# Substitutions in a minibinder against 2,5-dichloro-2,5-cyclohexadiene-1,4-diol dehydrogenase

The target was 2,5-dichloro-2,5-cyclohexadiene-1,4-diol dehydrogenase.

Target sequence: MGGSLRGKVALVTGGSLGIGRACALVFAREGAKVVVADVMVEDGERVVQEINEAGGEAIFVRTDVSMAVEVETLINTVIKTYGRLDYAINNAGIEGVIAPTVNCTEENWDRTININLKGVWLCMKYEIQQMIKQGGGAIVNMASVAGLVGFKGLPAYCASKGGVVQLTRTAALEYARDGIRINAVCPGVIRTPMVDRVTGGKPEAEEQFIALEPVGRMGRPEEVAEAAVWLCSDGASFVTGHPMVVDGGLVAQ

Starting binder: SDKQVVLEFELDGKRIEIVLTLDEDGELDVEVYDLDEGPSNDIYIPDEVMDLVAATQIAMRRQ

A model of the two together, with the target as the first chain:
């Protein structure tokens, strides 16, 4: 059941941990050559080692996606190494600050926007340039349910994720005739080591959070990754500009 | 009566508490504390925790 993406090259930014790691592993399982880009060198090299030891093919490239020169170099490295870029998951640079709108400082706003939104724009800029030369490609931008629904205390975060959703729609329309499909994935609550630390890992603490999602559990990084990789595949050939919700029913309420 | 959800964890060596409160009038508040320094608007929270906070707001209002 693997190998449907054999001969293809996938780039995953923020690919060292969590959803990004899961995306890299799913691409490799499906036979794609994988480039893992992140600032987390040790974790990223571990993902690459895991892929290569399983018989796949991957490299790691240290990249701060908020820096245009580093993103351009990343795309050049993908091409130098594997000769093409078929798929990109733009997942890097994901954080925010909790404050009411009037208390969100310019510094906190700028950092959130530069990481969560500008980083996605820069990645798409250079990914699309390459995909135009190739006559096609697929991009998935990692957003959030916070890109679709507003939440108190999350002004910069929601703005950044909403910006990712609208940037996805805009670029999808612009490059549709170039054979480039661009979609977003909007996760809900996903169980990661960080979330486990926040929930305490105790049964009674976990009971507090099992009702957060209508399905009665948190999602797994692999469940988000499967959706993201499907959006890149030929199975999604008529899907573009779409903010795909993967949230266990959270925002359907 | 007020309903409250409290998330307590360590981040970058700091003890952080995020408190969501739904009061009797249905008003929801979200506050962040550095447990050693008090209320804070300057702590950068990973997105998976931001999404957890967002989901908690929806769950608290469902009642």
């Amino acid at each position: 059941m693997g190998g449907s993406l054999r001969g293809k090259v996938a780039l995953v930014t923020g690919g060292s941990l969590g959803i990004g790691r899961a995306c890299a592993l799913v691409f490799a399982r499906e036979g794609a050559k994988v480039v893992v880009a992140d600032v987390m060198v040790e974790d990223g090299e571990r993902v690459v080692q895991e892929i290569n030891e399983a018989g796949g093919e991957a490299i790691f490239v240290r990249t701060d996606v908020s820096m245009a020169v580093e993103v351009e170099t990343l795309i050049n490295t993908v091409i130098k190494t594997y000769g093409r870029l078929d798929y990109a998951i733009n997942n890097a640079g994901i954080e925010g600050v909790i404050a009411p709108t009037v208390n969100c400082t310019e510094e906190n706003w700028d950092r959130t926007i530069n990481i969560n939104l500008k980083g996605v724009w820069l990645c798409m800029k250079y990914e699309i340039q390459q995909m135009i030369k190739q006559g096609g490609g697929a991009i998935v931008n990692m957003a959030s349910v916070a890109g679709l629904v507003g939440f108190k205390g999350l002004p910069a975060y929601c703005a950044s994720k909403g910006g990712v959703v609208q940037l996805t729609r805009t670029a999808a329309l612009e490059y549709a005739r170039d054979g480039i499909r661009i979609n977003a994935v909007c996760p809900g609550v996903i169980r990661t080591p960080m979330v486990d630390r926040v929930t305490g890992g105790k049964p009674e603490a976990e009971e507090q959070f099992i009702a957060l999602e209508p399905v009665g559990r948190m999602g797994r990084p692999e469940e988000v990754a499967e959706a993201a990789v499907w959006l890149c595949s030929d199975g999604a050939s008529f899907v573009t500009g779409h903010p795909m919700v993967v949230d266990g029913g959270l925002v359907a309420q | 009566s007020d309903k409250q959800v409290v998330l307590e964890f360590e981040l970058d060596g700091k003890r952080i508490e995020i408190v969501l409160t739904l009061d009797e009038d249905g008003e929801l508040d979200v506050e962040v504390y550095d447990l050693d320094e008090g209320p804070s608007n300057d702590i950068y929270i990973p997105d998976e925790v931001m999404d957890l906070v967002a989901a908690t707001q929806i769950a608290m209002r469902r009642q």

None of these binders was made or assayed, and every structure and binding effect is a computed prediction.

1. V6I/D47P was a poorer predicted binder than the start, which remained the current lead. Binder position 6 made no lasting contact in either form. D47, at the beginning of the binder's helix, had formed backbone hydrogen bonds with target I94 and Y157. Proline, which has no amide hydrogen, lay against target I94 and E95 without either bond. Binder D42 and E48 also lost hydrogen bonds, suggesting a wider loosening of polar contacts.

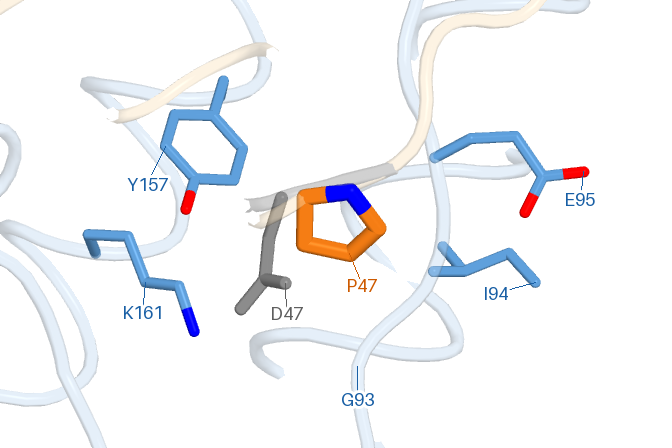
D47P beside target I94, E95 and Y157, with the old side chain gray, the new one orange and target residues blue. Only one of the repeated predictions is pictured each time, with dashes for its possible hydrogen bonds; a bond that most other predictions lack is treated as absent in the text.

2. Predicted affinity fell with E48D/A54E/R61I. Binder D48 kept the hydrogen bond to target T192, and R61I removed a positive charge near target K152. However, E54 hydrogen-bonded to target S144, a partner of binder D51, while D51 lost its hold on target Y157. A second carboxylate may have crowded this site.

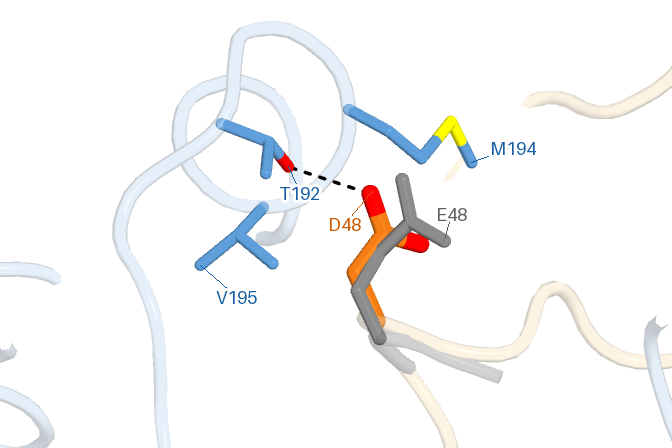
E48D beside target T192, M194 and V195.

3. E8R/M50L left predicted affinity essentially unchanged and was not retained. Binder position 8 only grazed the target with either charge. L50 met the same target residues as methionine had, G96, I98, L154 and Y157, so this largely nonpolar patch appeared to accept either side chain.

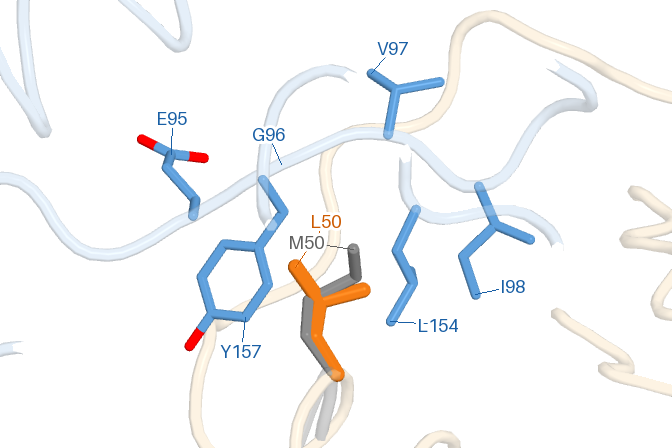
M50L among target G96, I98, L154 and Y157.

4. L28I/Y44F/D47Q was expected to bind about as well as the current lead, which stayed in place. Binder I28 kept its backbone hydrogen bond to target K152, while F44 lost the hydrogen bond to target N108 but still rested against it. Q47 preserved the backbone pairing with target I94 and exchanged a bond to target Y157 for one to K161. Gains and losses may have balanced.

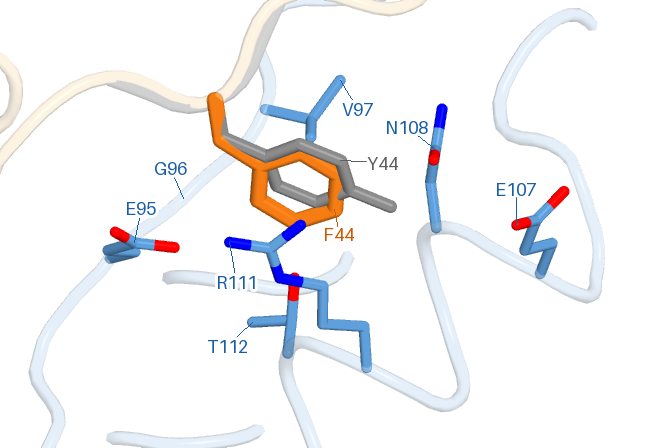
Y44F beside target E95, V97, N108 and R111.

5. F9Y/E48D/M50Q was expected to be a weaker binder. Y9 preserved the packing of phenylalanine, but the shorter D48 no longer touched target M194. Q50 lost target G96 and I98, and two hydrogen bonds from the binder's loop to target N108 disappeared. A polar amide plausibly suited the patch around position 50 less well than methionine or leucine.

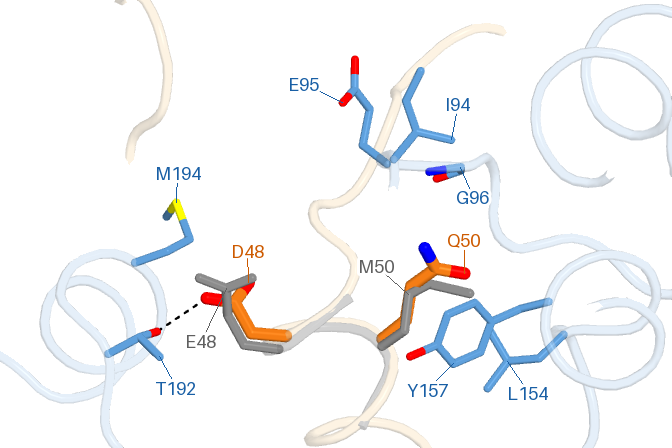
M50Q and E48D with target G96, L154, Y157, T192 and M194.

6. With N41W/A54M, predicted affinity fell. Both larger side chains reached more of the target: W41 added I98, P100 and N103, and M54 added V145, A146 and L154. Yet binder D47 lost its backbone bonds to target I94 and Y157. The added bulk may have displaced the start of the helix, outweighing the new packing.

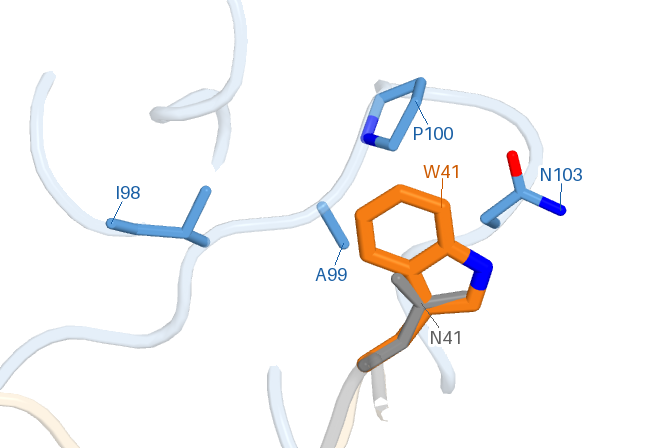
N41W beside target I98, A99, P100 and N103.

7. N41E/D42S/A59Y was a better predicted binder and became the current lead. In the binder's loop, E41 kept the earlier contacts and added a hydrogen bond to target N103, while S42 gave up one to target N108. Near the end of the helix, the ring of Y59 covered target A211 as well as L212. Either the polar contact or the broader nonpolar packing could have supplied the gain.

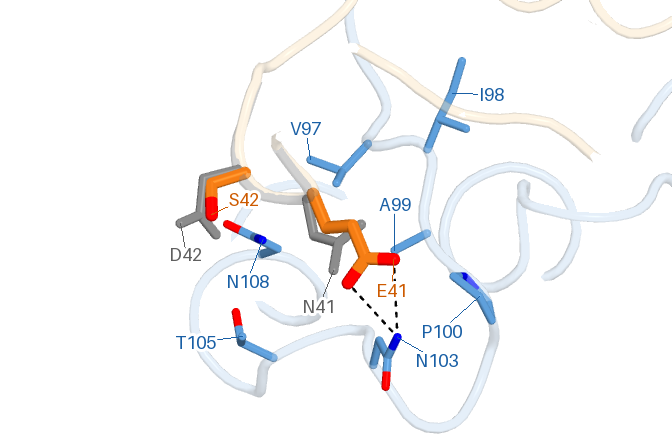
N41E and D42S with target A99, N103 and N108.

8. Predicted affinity rose with L11Y/Y44L, and both substitutions joined the current lead. On the binder's first strand, L11 had only brushed target M194, whereas tyrosine lay against it and hydrogen-bonded to target E95. The smaller L44 gave up target V97 and N108, kept E95 and R111, and added G96. Binder D47 also gained hydrogen bonds to target N116 and the backbone of I94 and E95. Together, the substitutions may have seated the binder more closely against this target loop.

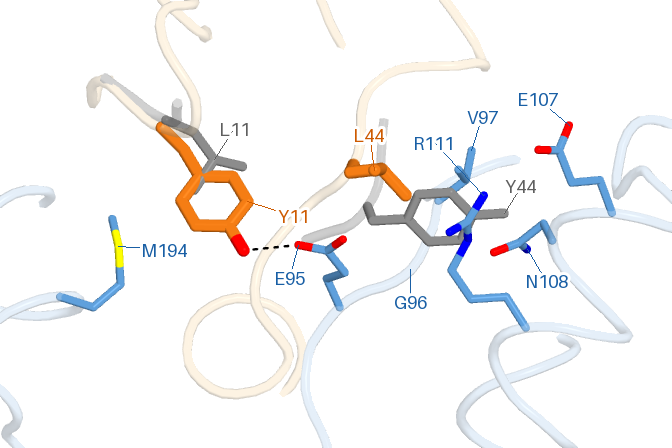
Y44L and L11Y with target E95, G96, R111 and M194.

9. E8R/L22K/D47P made no appreciable difference to predicted affinity and was set aside. Binder position 22 lay outside the interface. P47 lost all the hydrogen bonds of aspartate but still lay against target I94 and Y157, while R8 formed a backbone pairing with target T199. That pairing may have compensated, although the contacts did not fully explain why proline was tolerated here, given design 1.

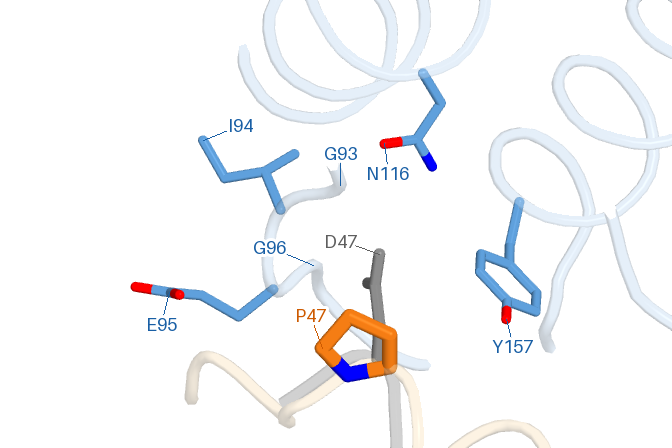
D47P beside target I94, E95, N116 and Y157.

10. M50L/D51V/L52F gave a poorer predicted binder. L50 retained most of methionine's contacts, and F52 exchanged target V189 for T199. Valine at binder position 51 could not reproduce aspartate's hydrogen bonds to target S144 and Y157. Since M50L had been tolerated in design 3, these lost bonds or the bulk of F52 were likelier causes.

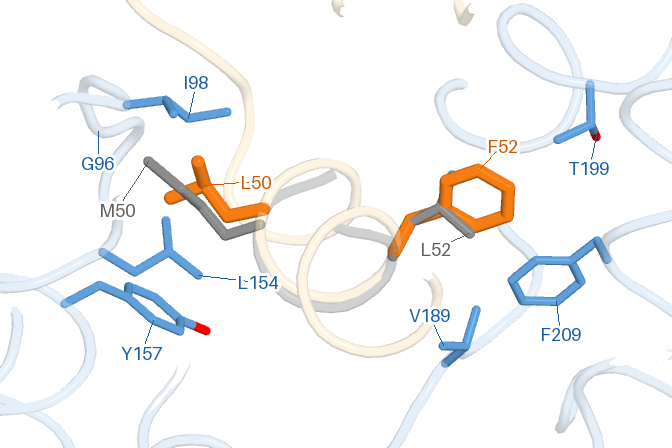
M50L and L52F with target I98, L154, Y157, V189 and F209.

11. Predicted affinity fell sharply with E41D/P46E/D47E. The shorter D41 lost the hydrogen bond to target N103, while E46 still touched target M194. E47 gained a salt bridge to target K161 but lost bonds to E95 and N116, and binder E48 lost its bond to target T192. Removing a rigid proline and lengthening its neighbor may have disturbed the entry to the helix.

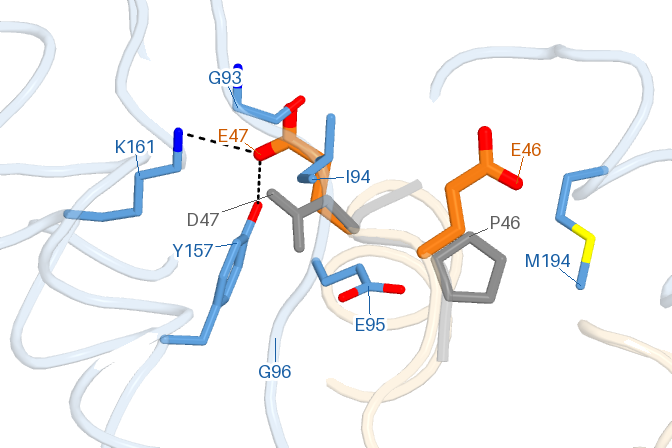
D47E and P46E with target I94, Y157, K161 and M194.

12. Q57H/Y59M was expected to be a weaker binder than the current lead. H57 stayed against target F151 but lost K152, including glutamine's hydrogen bond to its backbone. M59 reached target L212 but not A211. Both substitutions thinned the contacts of the later helix turns, and either could have been responsible.

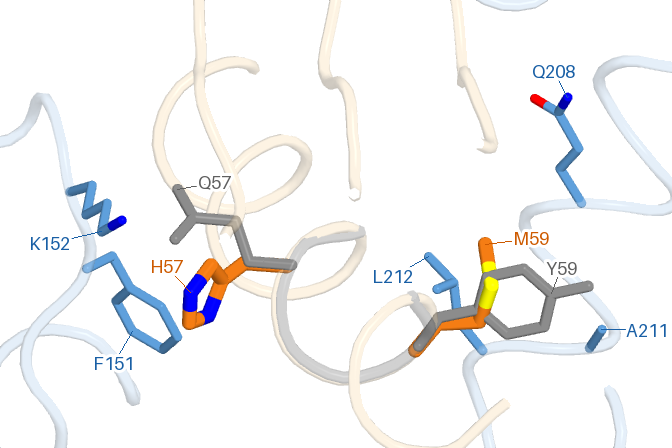
Y59M and Q57H with target F151, K152, A211 and L212.

13. E8D/A55E/I58V was a much poorer predicted binder. D8 gained a backbone pairing with target T199, and V58 kept isoleucine's partners. Binder A55 had rested on target L250, whereas glutamate extended among V189, L212 and L250 and approached target E213. Placing an acid in nonpolar surroundings beside another acid was the most plausible cost.

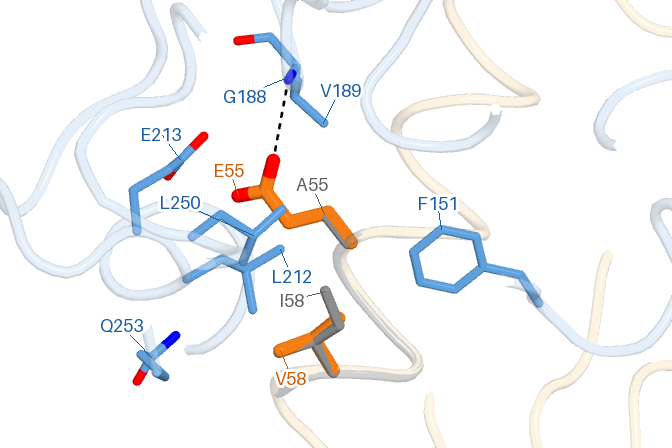
A55E and I58V with target F151, V189, L212, E213 and L250.

14. With I43F/I45N/D47L, predicted affinity fell steeply. The binder could not be placed reliably, so its new contacts were unknown. In the current lead, I45 had paired with the backbone of target G96 and rested on I98, while D47 had supplied a cluster of hydrogen bonds. Reversing the polarity of both positions may have undone this attachment.

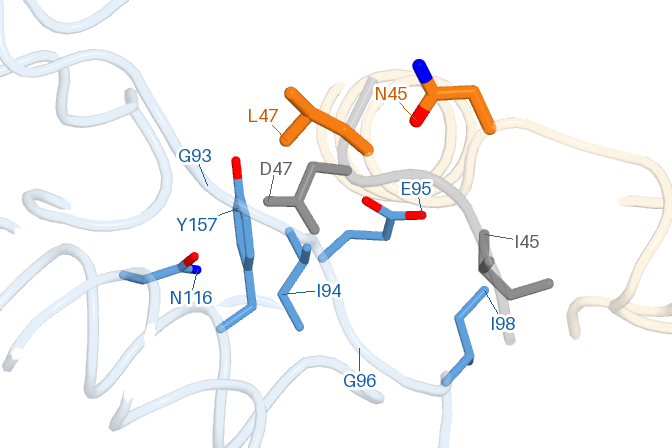
D47L and I45N with target I94, G96, I98 and N116.

15. V32T/D47G/M50Q produced a poorer predicted binder. T32 drew back from target I98, G47 made none of aspartate's hydrogen bonds, and Q50 lost target G96, V97 and I98. Binder Y11 also lost its bond to target E95. The accumulated losses along this one target loop probably accounted for the decline.

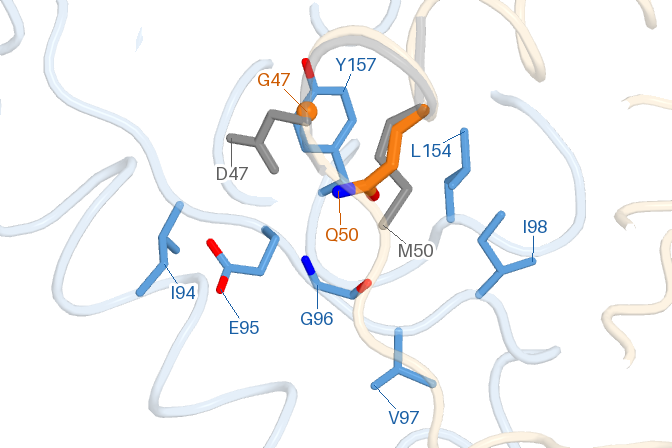
M50Q and D47G with target I94, E95, I98, L154 and Y157.

16. E48D/L52F/A54L was expected to be a far weaker binder. D48 exchanged target M194 for V195, F52 added target V195, T199 and M218, and L54 added target A146. Meanwhile, binder D47 lost its backbone pairing with target I94 and its bond to N116. As in design 6, extra bulk on the helix appeared to gain packing at the expense of existing hydrogen bonds.

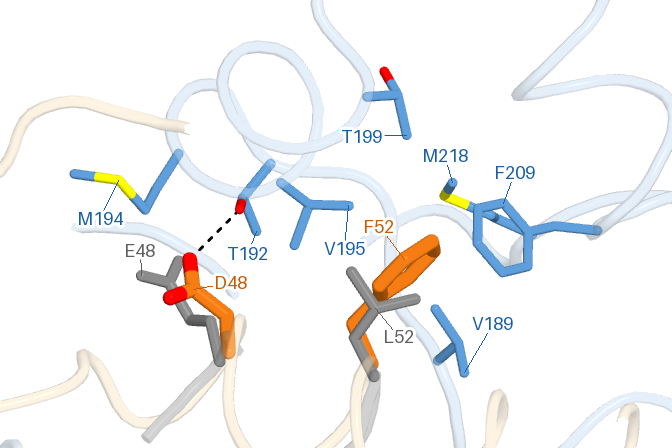
L52F and E48D with target V189, T192, V195, F209 and M218.

17. Predicted affinity fell with L7F/Q57S/R61Q. F7 left target F209 for T199 and A205. The short S57 lost target K152 and scarcely reached F151, while binder position 61 had no lasting contact before or after. The loss at position 57 echoed design 12, although the altered strand packing may also have mattered.

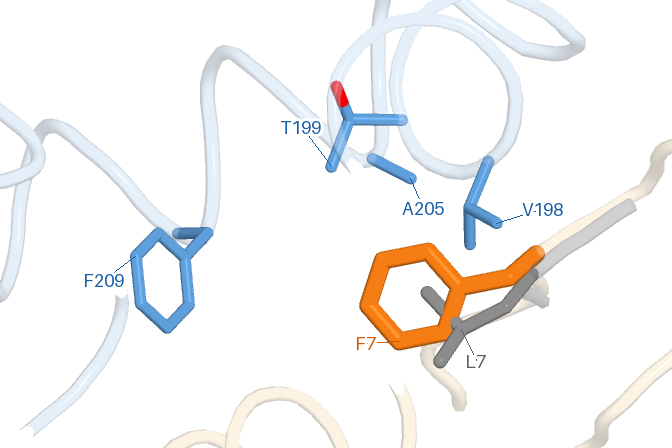
L7F beside target V198, T199, A205 and F209.

The best predicted binder overall was design 8, which carried L11Y/N41E/D42S/Y44L/A59Y relative to the start and had a confidently modelled interface.

Final binder: SDKQVVLEFEYDGKRIEIVLTLDEDGELDVEVYDLDEGPSESILIPDEVMDLVAATQIYMRRQ

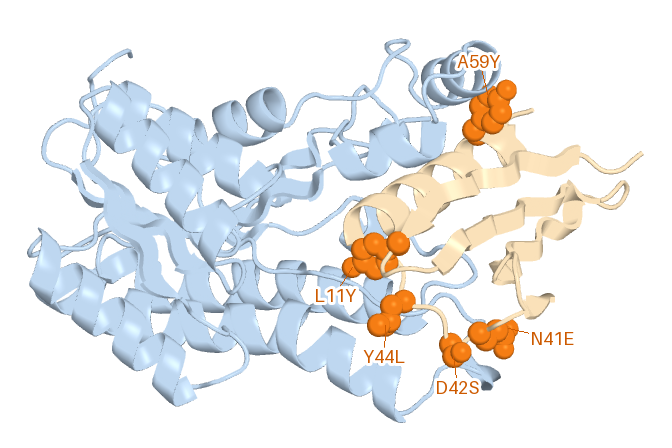
The final complex, with the target pale blue, the binder pale orange and side chains that differ from the start as orange spheres.

The predictions favored a binder whose loop and helix fitted closely against the target loop from I94 to I98. Binder I45 and D47 supplied backbone pairing, V32 and I45 covered target I98, and position 50 suited a nonpolar methionine or leucine. Short acids at binder positions 47 and 51 and glutamate at 48 supplied hydrogen bonds, although glutamine and, in one setting, proline were tolerated at 47. Nonpolar binder residues L7, F9 and L52 covered the target patch of M194, V198 and F209, while binder Q57 held target F151 and K152.

The predicted gains came in two groups: glutamate at binder position 41 with serine at 42 and tyrosine at 59, then tyrosine at 11 with leucine at 44. Because substitutions were always combined, individual preferences remained inferences. Within that limit, the predictions favored keeping alanine at 54 and 55, and avoiding an acid near target E213, aspartate at 48, glutamine at 50 and phenylalanine at 52. They also disfavored added bulk that enlarged the contact surface but cost hydrogen bonds at the start of the helix.